# A Nanobody Interface with Heat Shock Protein HslJ

The nanobody covered a mixed surface of heat shock protein HslJ from Flavobacterium, where a strand bearing hydrophobic side chains lay beside helical segments carrying charged ones. All structures and binding outcomes described here were computed rather than measured.

The target sequence was: MKNLTIIGVFLVVLMACGSKKTAVVAGNDPKLLNGAWELTYVAGNQAADQLYSRKKPVLNFNTEESKVNGNTGCNSFTGGILSVGVGEIRFDDQMAMTKMFCEGQGENVFLENLRKVKTFSLTDNNQTLSLTDGSIEVMRLIKK

The starting nanobody was: EVQLVESGGGLVQAGGSLRLSCVASGINIESHLMAWYRQPPGNERDWVATIGFLKTKYADSVKGRFTVSRDNAKNTLYLQMNSLEPEDTATYYCWDAPDKIWGQGTLVTVSS

A model of the two together, with the target as the first chain:
């Protein structure tokens, strides 16, 4: 009678790969931001088409000059881009603006959300721009 | 917590060169608008150079002599200073625009 029990020791060789990969939002080259974008969504209690029924806000990026300009749905503005990288963008809180009288809350809602932006992603063959604060979308725009 | 630490200052004769370093911790500076400023003895802090995403800009007084650059692998901003003049004597500061953080400064003294 054979009582040979072969206990196979499965030696799991733990390879310690010391590589740390920087987690970057893939495919979000900041040069793709350049040009004009029209707002279609803004975070808050009011829909963008209600807030901006007279004039839709626009963002126009120049990443080479670290500048942004556009319209709040009311006033025109120009400002600085304080950081811009793969999936990363932050705007200067201080912007040069025209001082027209604005009815409603559209301009305030636009500026409050713009100040929260820290990241971006591009979808729909780079024709849709999502501006985010962490995982929270604060603005969405379409390429003009 | 973001910190910027400048180094590489010292005493140098007119016509000489220095390279200043600004090592960042707590942030990745690759995407940031960064600047160098300097404060001459008894004077206000003056802008020297800015580095953005693709473009650098210089004060007229340093154009052609100073070069700002960045090494992403070391998370470090540099200021290469050539053809130094006594008027370049100052404490040099690194500025991180997104976080509004100054470094501690590094003293550069250019002797005649």

Residues are numbered sequentially along each chain, without an antibody scheme. At the start, the binder's CDR1 loop paired with the target strand at Leu82 and Val84, CDR2 reached target Pro30, Lys31, Glu64, Glu65 and Val84, and CDR3 met target Leu82 and Arg90. Each mutant was made from, and compared with, the best design so far, termed the working design.

## The strand pairing and its neighbours

S31L, in CDR1, was computed to be strongly negative for binding relative to the working design. Binder Ser31 had rested against target Val84, paired with it backbone to backbone, and hydrogen-bonded to target Glu88. The mutant could not be placed confidently on the target. Leucine has no hydroxyl, and its bulk may have obstructed the close approach that backbone pairing requires.

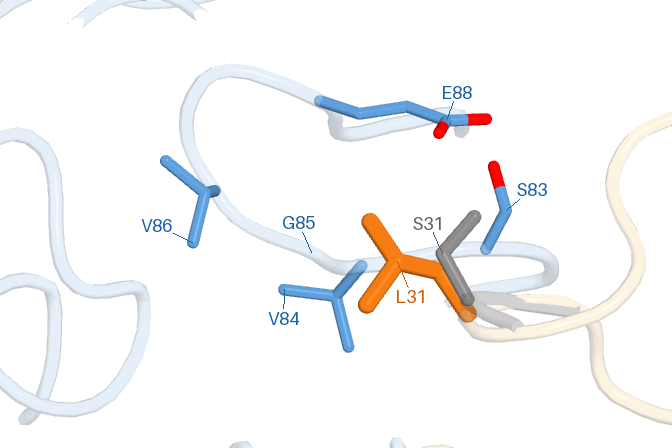
S31L is overlaid on the earlier pose, with the old side chain gray, the new one orange, and target residues including Val84 and Glu88 blue. Dashes in these pictures mark polar contacts in a single prediction; the discussion ignores those that don't recur across predictions.

With F53Y in CDR2, the working design was predicted to be outperformed, and the change was kept. Binder Phe53 had lain against target Pro30, Lys31 and Val84. Tyrosine preserved those contacts, reached target Thr63 and hydrogen-bonded to target Asp29, suggesting that the site could accommodate a polar tip on the same ring.

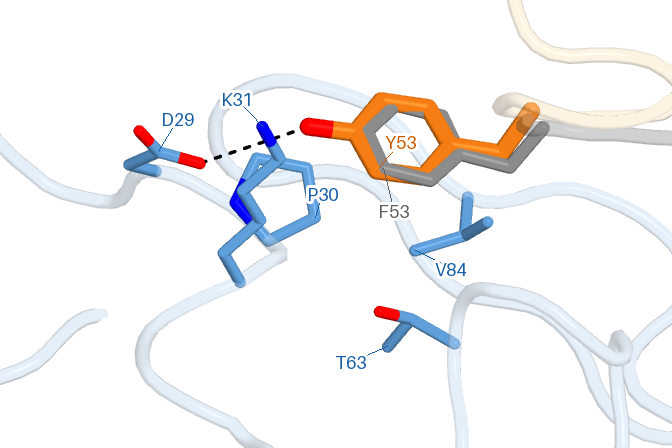
F53Y is shown among target Asp29, Pro30, Lys31, Thr63 and Val84.

L33F probably meant a large loss in predicted affinity. Binder Leu33 had engaged target Leu82 through side-chain packing and backbone hydrogen bonding, whereas the mutant had no reliable bound arrangement. The larger, rigid ring may have held the backbones apart.

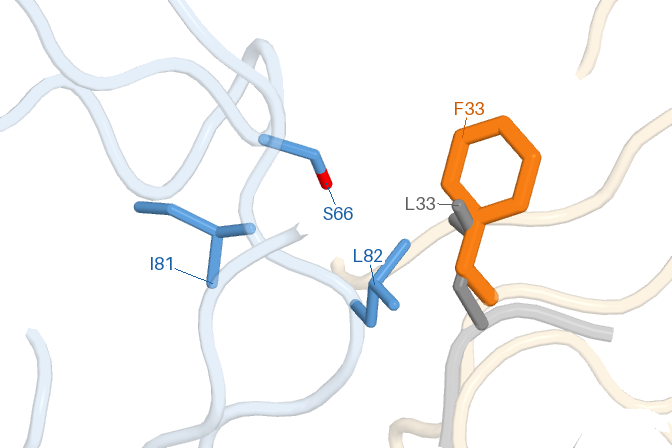
L33F is shown beside target Ser66, Ile81 and Leu82.

Computed against the working design, H32Y was strongly unfavorable for binding. In that design, binder His32 touched target Ser83 and hydrogen-bonded to target Arg90. Tyrosine retained only the Ser83 contact, plausibly because its longer side chain could not put an acceptor where the histidine ring had offered one.

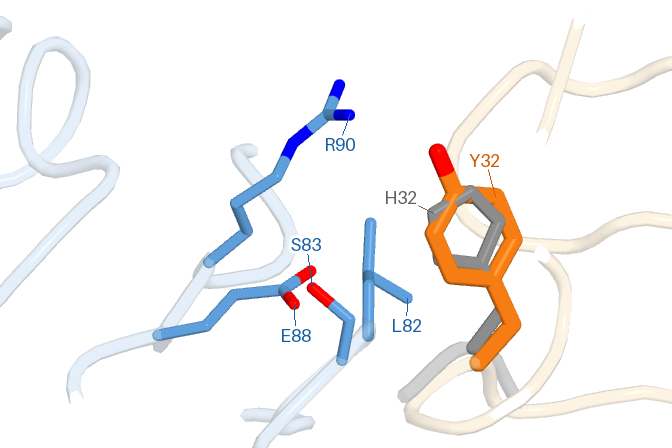
H32Y is shown with target Leu82, Ser83, Glu88 and Arg90.

## The flanks at target Arg90 and Pro30

Had D99W been adopted in CDR3, the working design would have been the better predicted binder. The salt bridge from binder Asp99 to target Arg90 disappeared, and tryptophan found no stable contact in exchange. Binder Tyr53 also lost its contact with target Thr63.

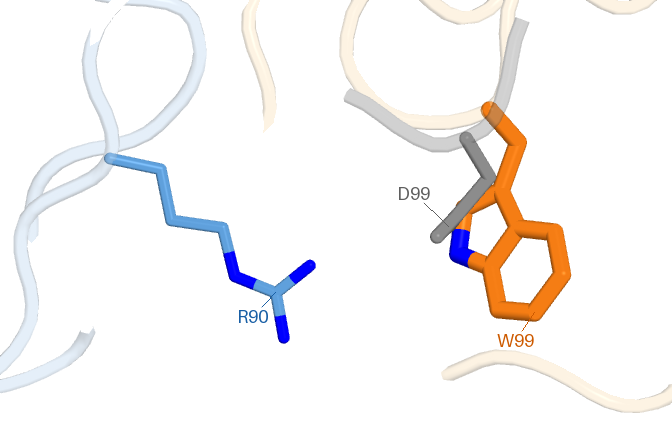
D99W is shown near target Arg90.

The likely result of Y53E was a steep fall in predicted affinity. Binder Tyr53 had bonded to target Asp29 while covering Pro30, Lys31, Thr63 and Val84, but glutamate yielded no convincing complex. Removal of the ring presumably cost packing, and a negative charge near Asp29 may have added to the penalty.

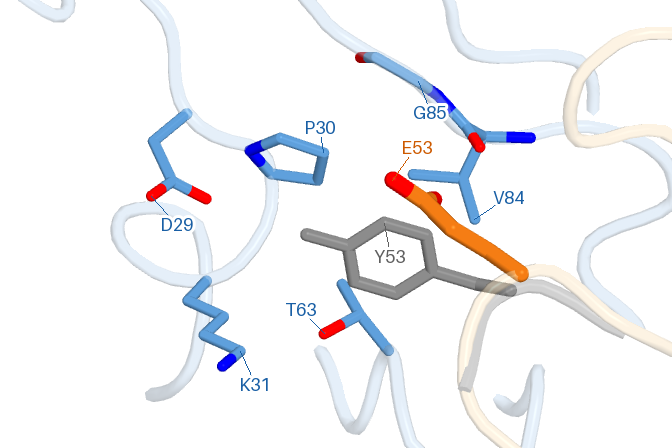
Y53E is overlaid on the earlier pose near target Asp29, Pro30, Lys31, Thr63 and Val84.

P98L was computed to be positive for binding and entered the working design. Binder Pro98 had touched only target Leu82, while leucine extended to target Arg90 as well. The broader packing apparently outweighed the loss of the binder's Asp99 salt bridge to Arg90 and its Tyr53 contact with target Thr63.

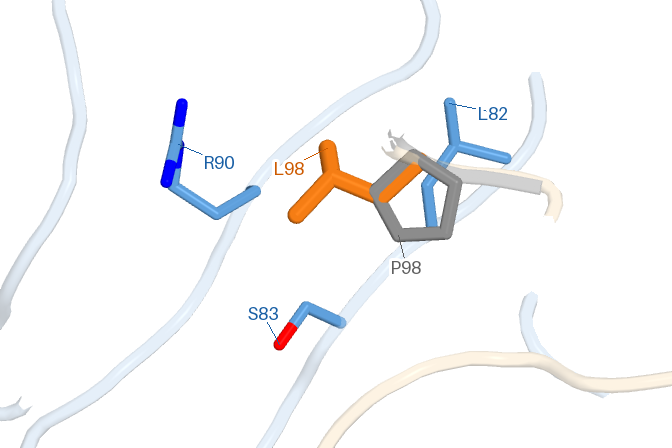
P98L is shown by target Leu82, Ser83 and Arg90, with the old binder laid onto the new pose.

Set against L98I, the working design was expected to remain by far the better binder. Binder Leu98 had lain against target Leu82 and Arg90, yet its isomer left the binding mode uncertain. Since the side chains are similarly hydrophobic, shape was the likelier cause: isoleucine branches closer to the backbone.

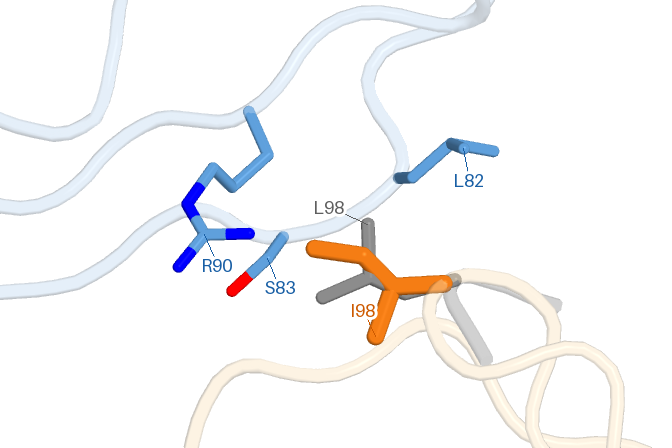
L98I is shown beside target Leu82, Ser83 and Arg90.

Y53W most likely brought a large loss in modelled affinity. Binder Tyr53 had bonded to target Asp29 and rested on Pro30, Lys31 and Val84, and no dependable pose emerged with tryptophan. Aromatic character alone seemed insufficient, perhaps because the indole was too wide.

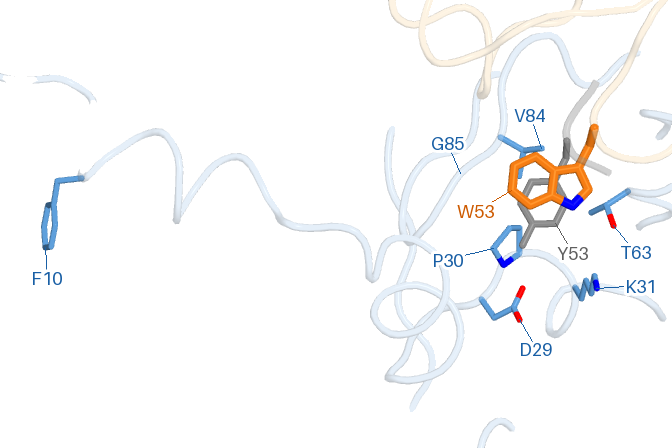
Y53W is shown among target residues including Phe10, Asp29, Pro30, Lys31 and Val84.

The computed effect of A97G was negative for binding. Binder Ala97 only grazed target Leu82, as did glycine, so the contacts did not explain the result. Greater flexibility in CDR3 was one possibility.

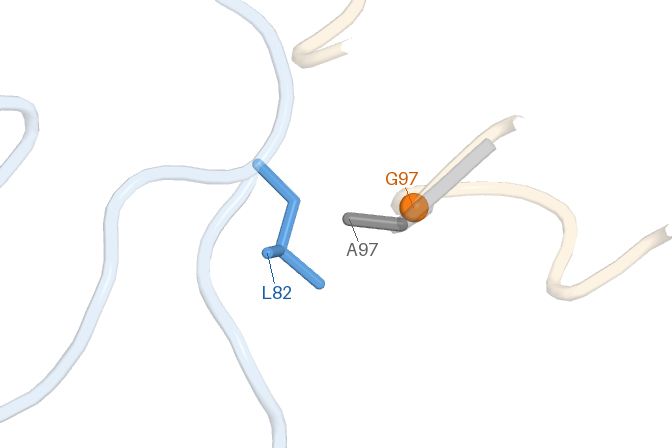
A97G is shown near target Leu82.

If L98E had been adopted, predicted binding would have fallen far below that of the working design. The packing of binder Leu98 on target Leu82 and Arg90 gave way to an unresolved pose. Although glutamate can pair with arginine, this site appeared to favor a nonpolar side chain.

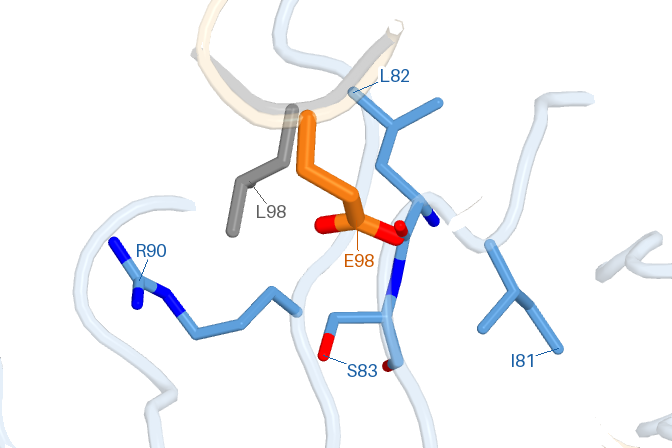
L98E is overlaid on the earlier pose beside target Ile81, Leu82, Ser83 and Arg90.

## The segment around target Ser66 and the adjoining surfaces

G52N, in CDR2, probably gave a large gain in predicted affinity, and it was carried forward. Binder Gly52 had scarcely reached target Ser66. Asparagine hydrogen-bonded to that serine and to the backbone of target Thr63 and Glu64, its amide apparently satisfying polar groups that glycine had left unused. Nearby, binder Tyr53 gained contact with target Gly85, and binder Leu54 with target Thr63. Binder Ser31 ceased to pack against target Val84, and Tyr53 lost its bond to target Asp29, which thus seemed dispensable in this arrangement.

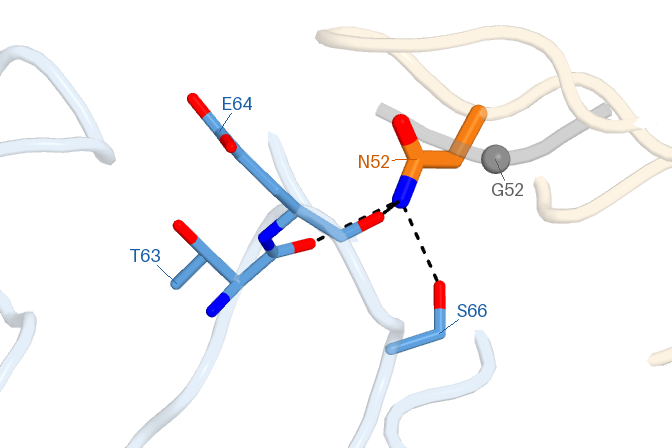
G52N is shown with target Thr63, Glu64 and Ser66.

Relative to the working design, N52Y was computed to be strongly negative for binding. Binder Asn52 had been bonded to target Thr63, Glu64 and Ser66, whereas the mutant could not be positioned with confidence. Tyrosine was probably too large for the space, and its distant hydroxyl a poor substitute for the amide.

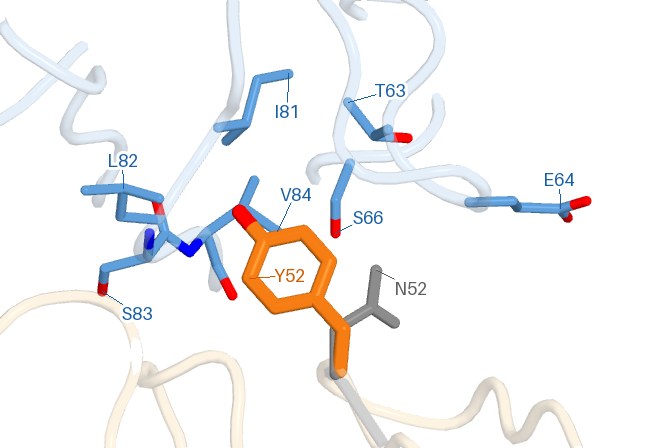
N52Y is overlaid on the earlier pose near target Thr63, Glu64, Ser66 and Ile81 through Val84.

Had L98F gone ahead, the working design would have been the stronger predicted binder. Phenylalanine kept the contacts of binder Leu98 with target Leu82 and Arg90 and added Ser83, so lost contacts could not account for the decline. The flat ring may simply have fitted less well.

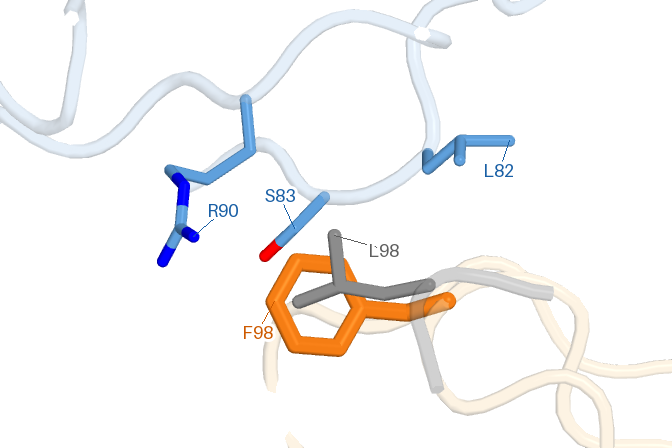
L98F is shown against target Leu82, Ser83 and Arg90.

Y53E, now made alongside binder Asn52, again pointed to a large loss in predicted affinity. Binder Tyr53 by then lay on target Pro30, Val84, Gly85 and Val86, and glutamate produced no trustworthy pose. With the bond to target Asp29 already absent, the result suggested that the ring's packing on this largely nonpolar patch mattered in itself.

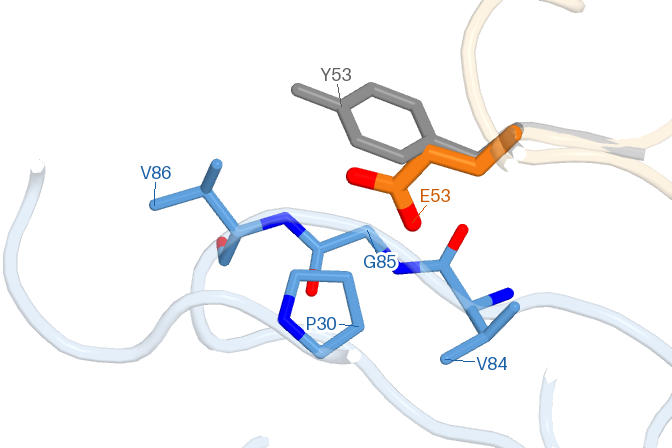
Y53E is overlaid on the earlier pose by target Pro30, Val84, Gly85 and Val86.

## The interface as a whole

The best design combined G52N, F53Y and P98L. It was predicted to bind far better than the starting nanobody, and its interface was modelled with confidence.

Its sequence was: EVQLVESGGGLVQAGGSLRLSCVASGINIESHLMAWYRQPPGNERDWVATINYLKTKYADSVKGRFTVSRDNAKNTLYLQMNSLEPEDTATYYCWDALDKIWGQGTLVTVSS

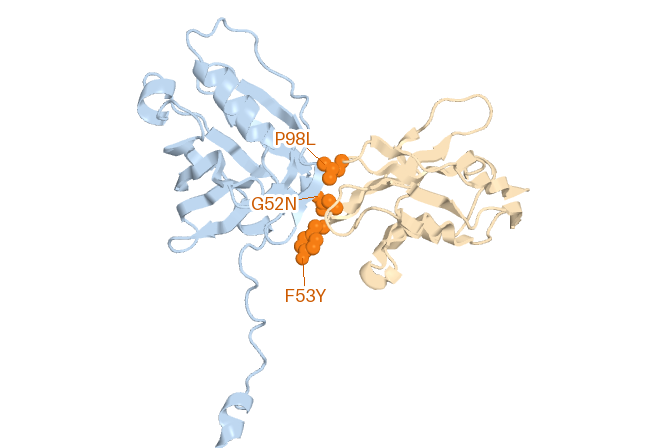
The final complex is shown with the target pale blue, the binder pale orange, and the side chains that differ from the start as orange spheres.

The predictions favored a binder whose CDR1 paired with the target backbone at Leu82 and Val84. This went with a small hydroxyl-bearing residue at binder position 31, near target Glu88, histidine at 32 and leucine at 33. In CDR2, they favored a compact amide at 52 for target Thr63, Glu64 and Ser66, and tyrosine at 53 for the patch around target Pro30 and Val84. Binder Leu54 supplied further packing, and binder Lys55 and Lys57 formed salt bridges with target Glu65, although these positions were never varied. In CDR3, leucine at 98 best suited target Leu82 and Arg90.

The predictions argued against larger side chains at binder positions 31 to 33, tyrosine at 52, tryptophan at 53 or 99, glutamate at 53 or 98, and glycine at 97. Even isoleucine and phenylalanine were disfavored at 98, suggesting that this surface rewarded a close match in shape more than added bulk or hydrophobicity.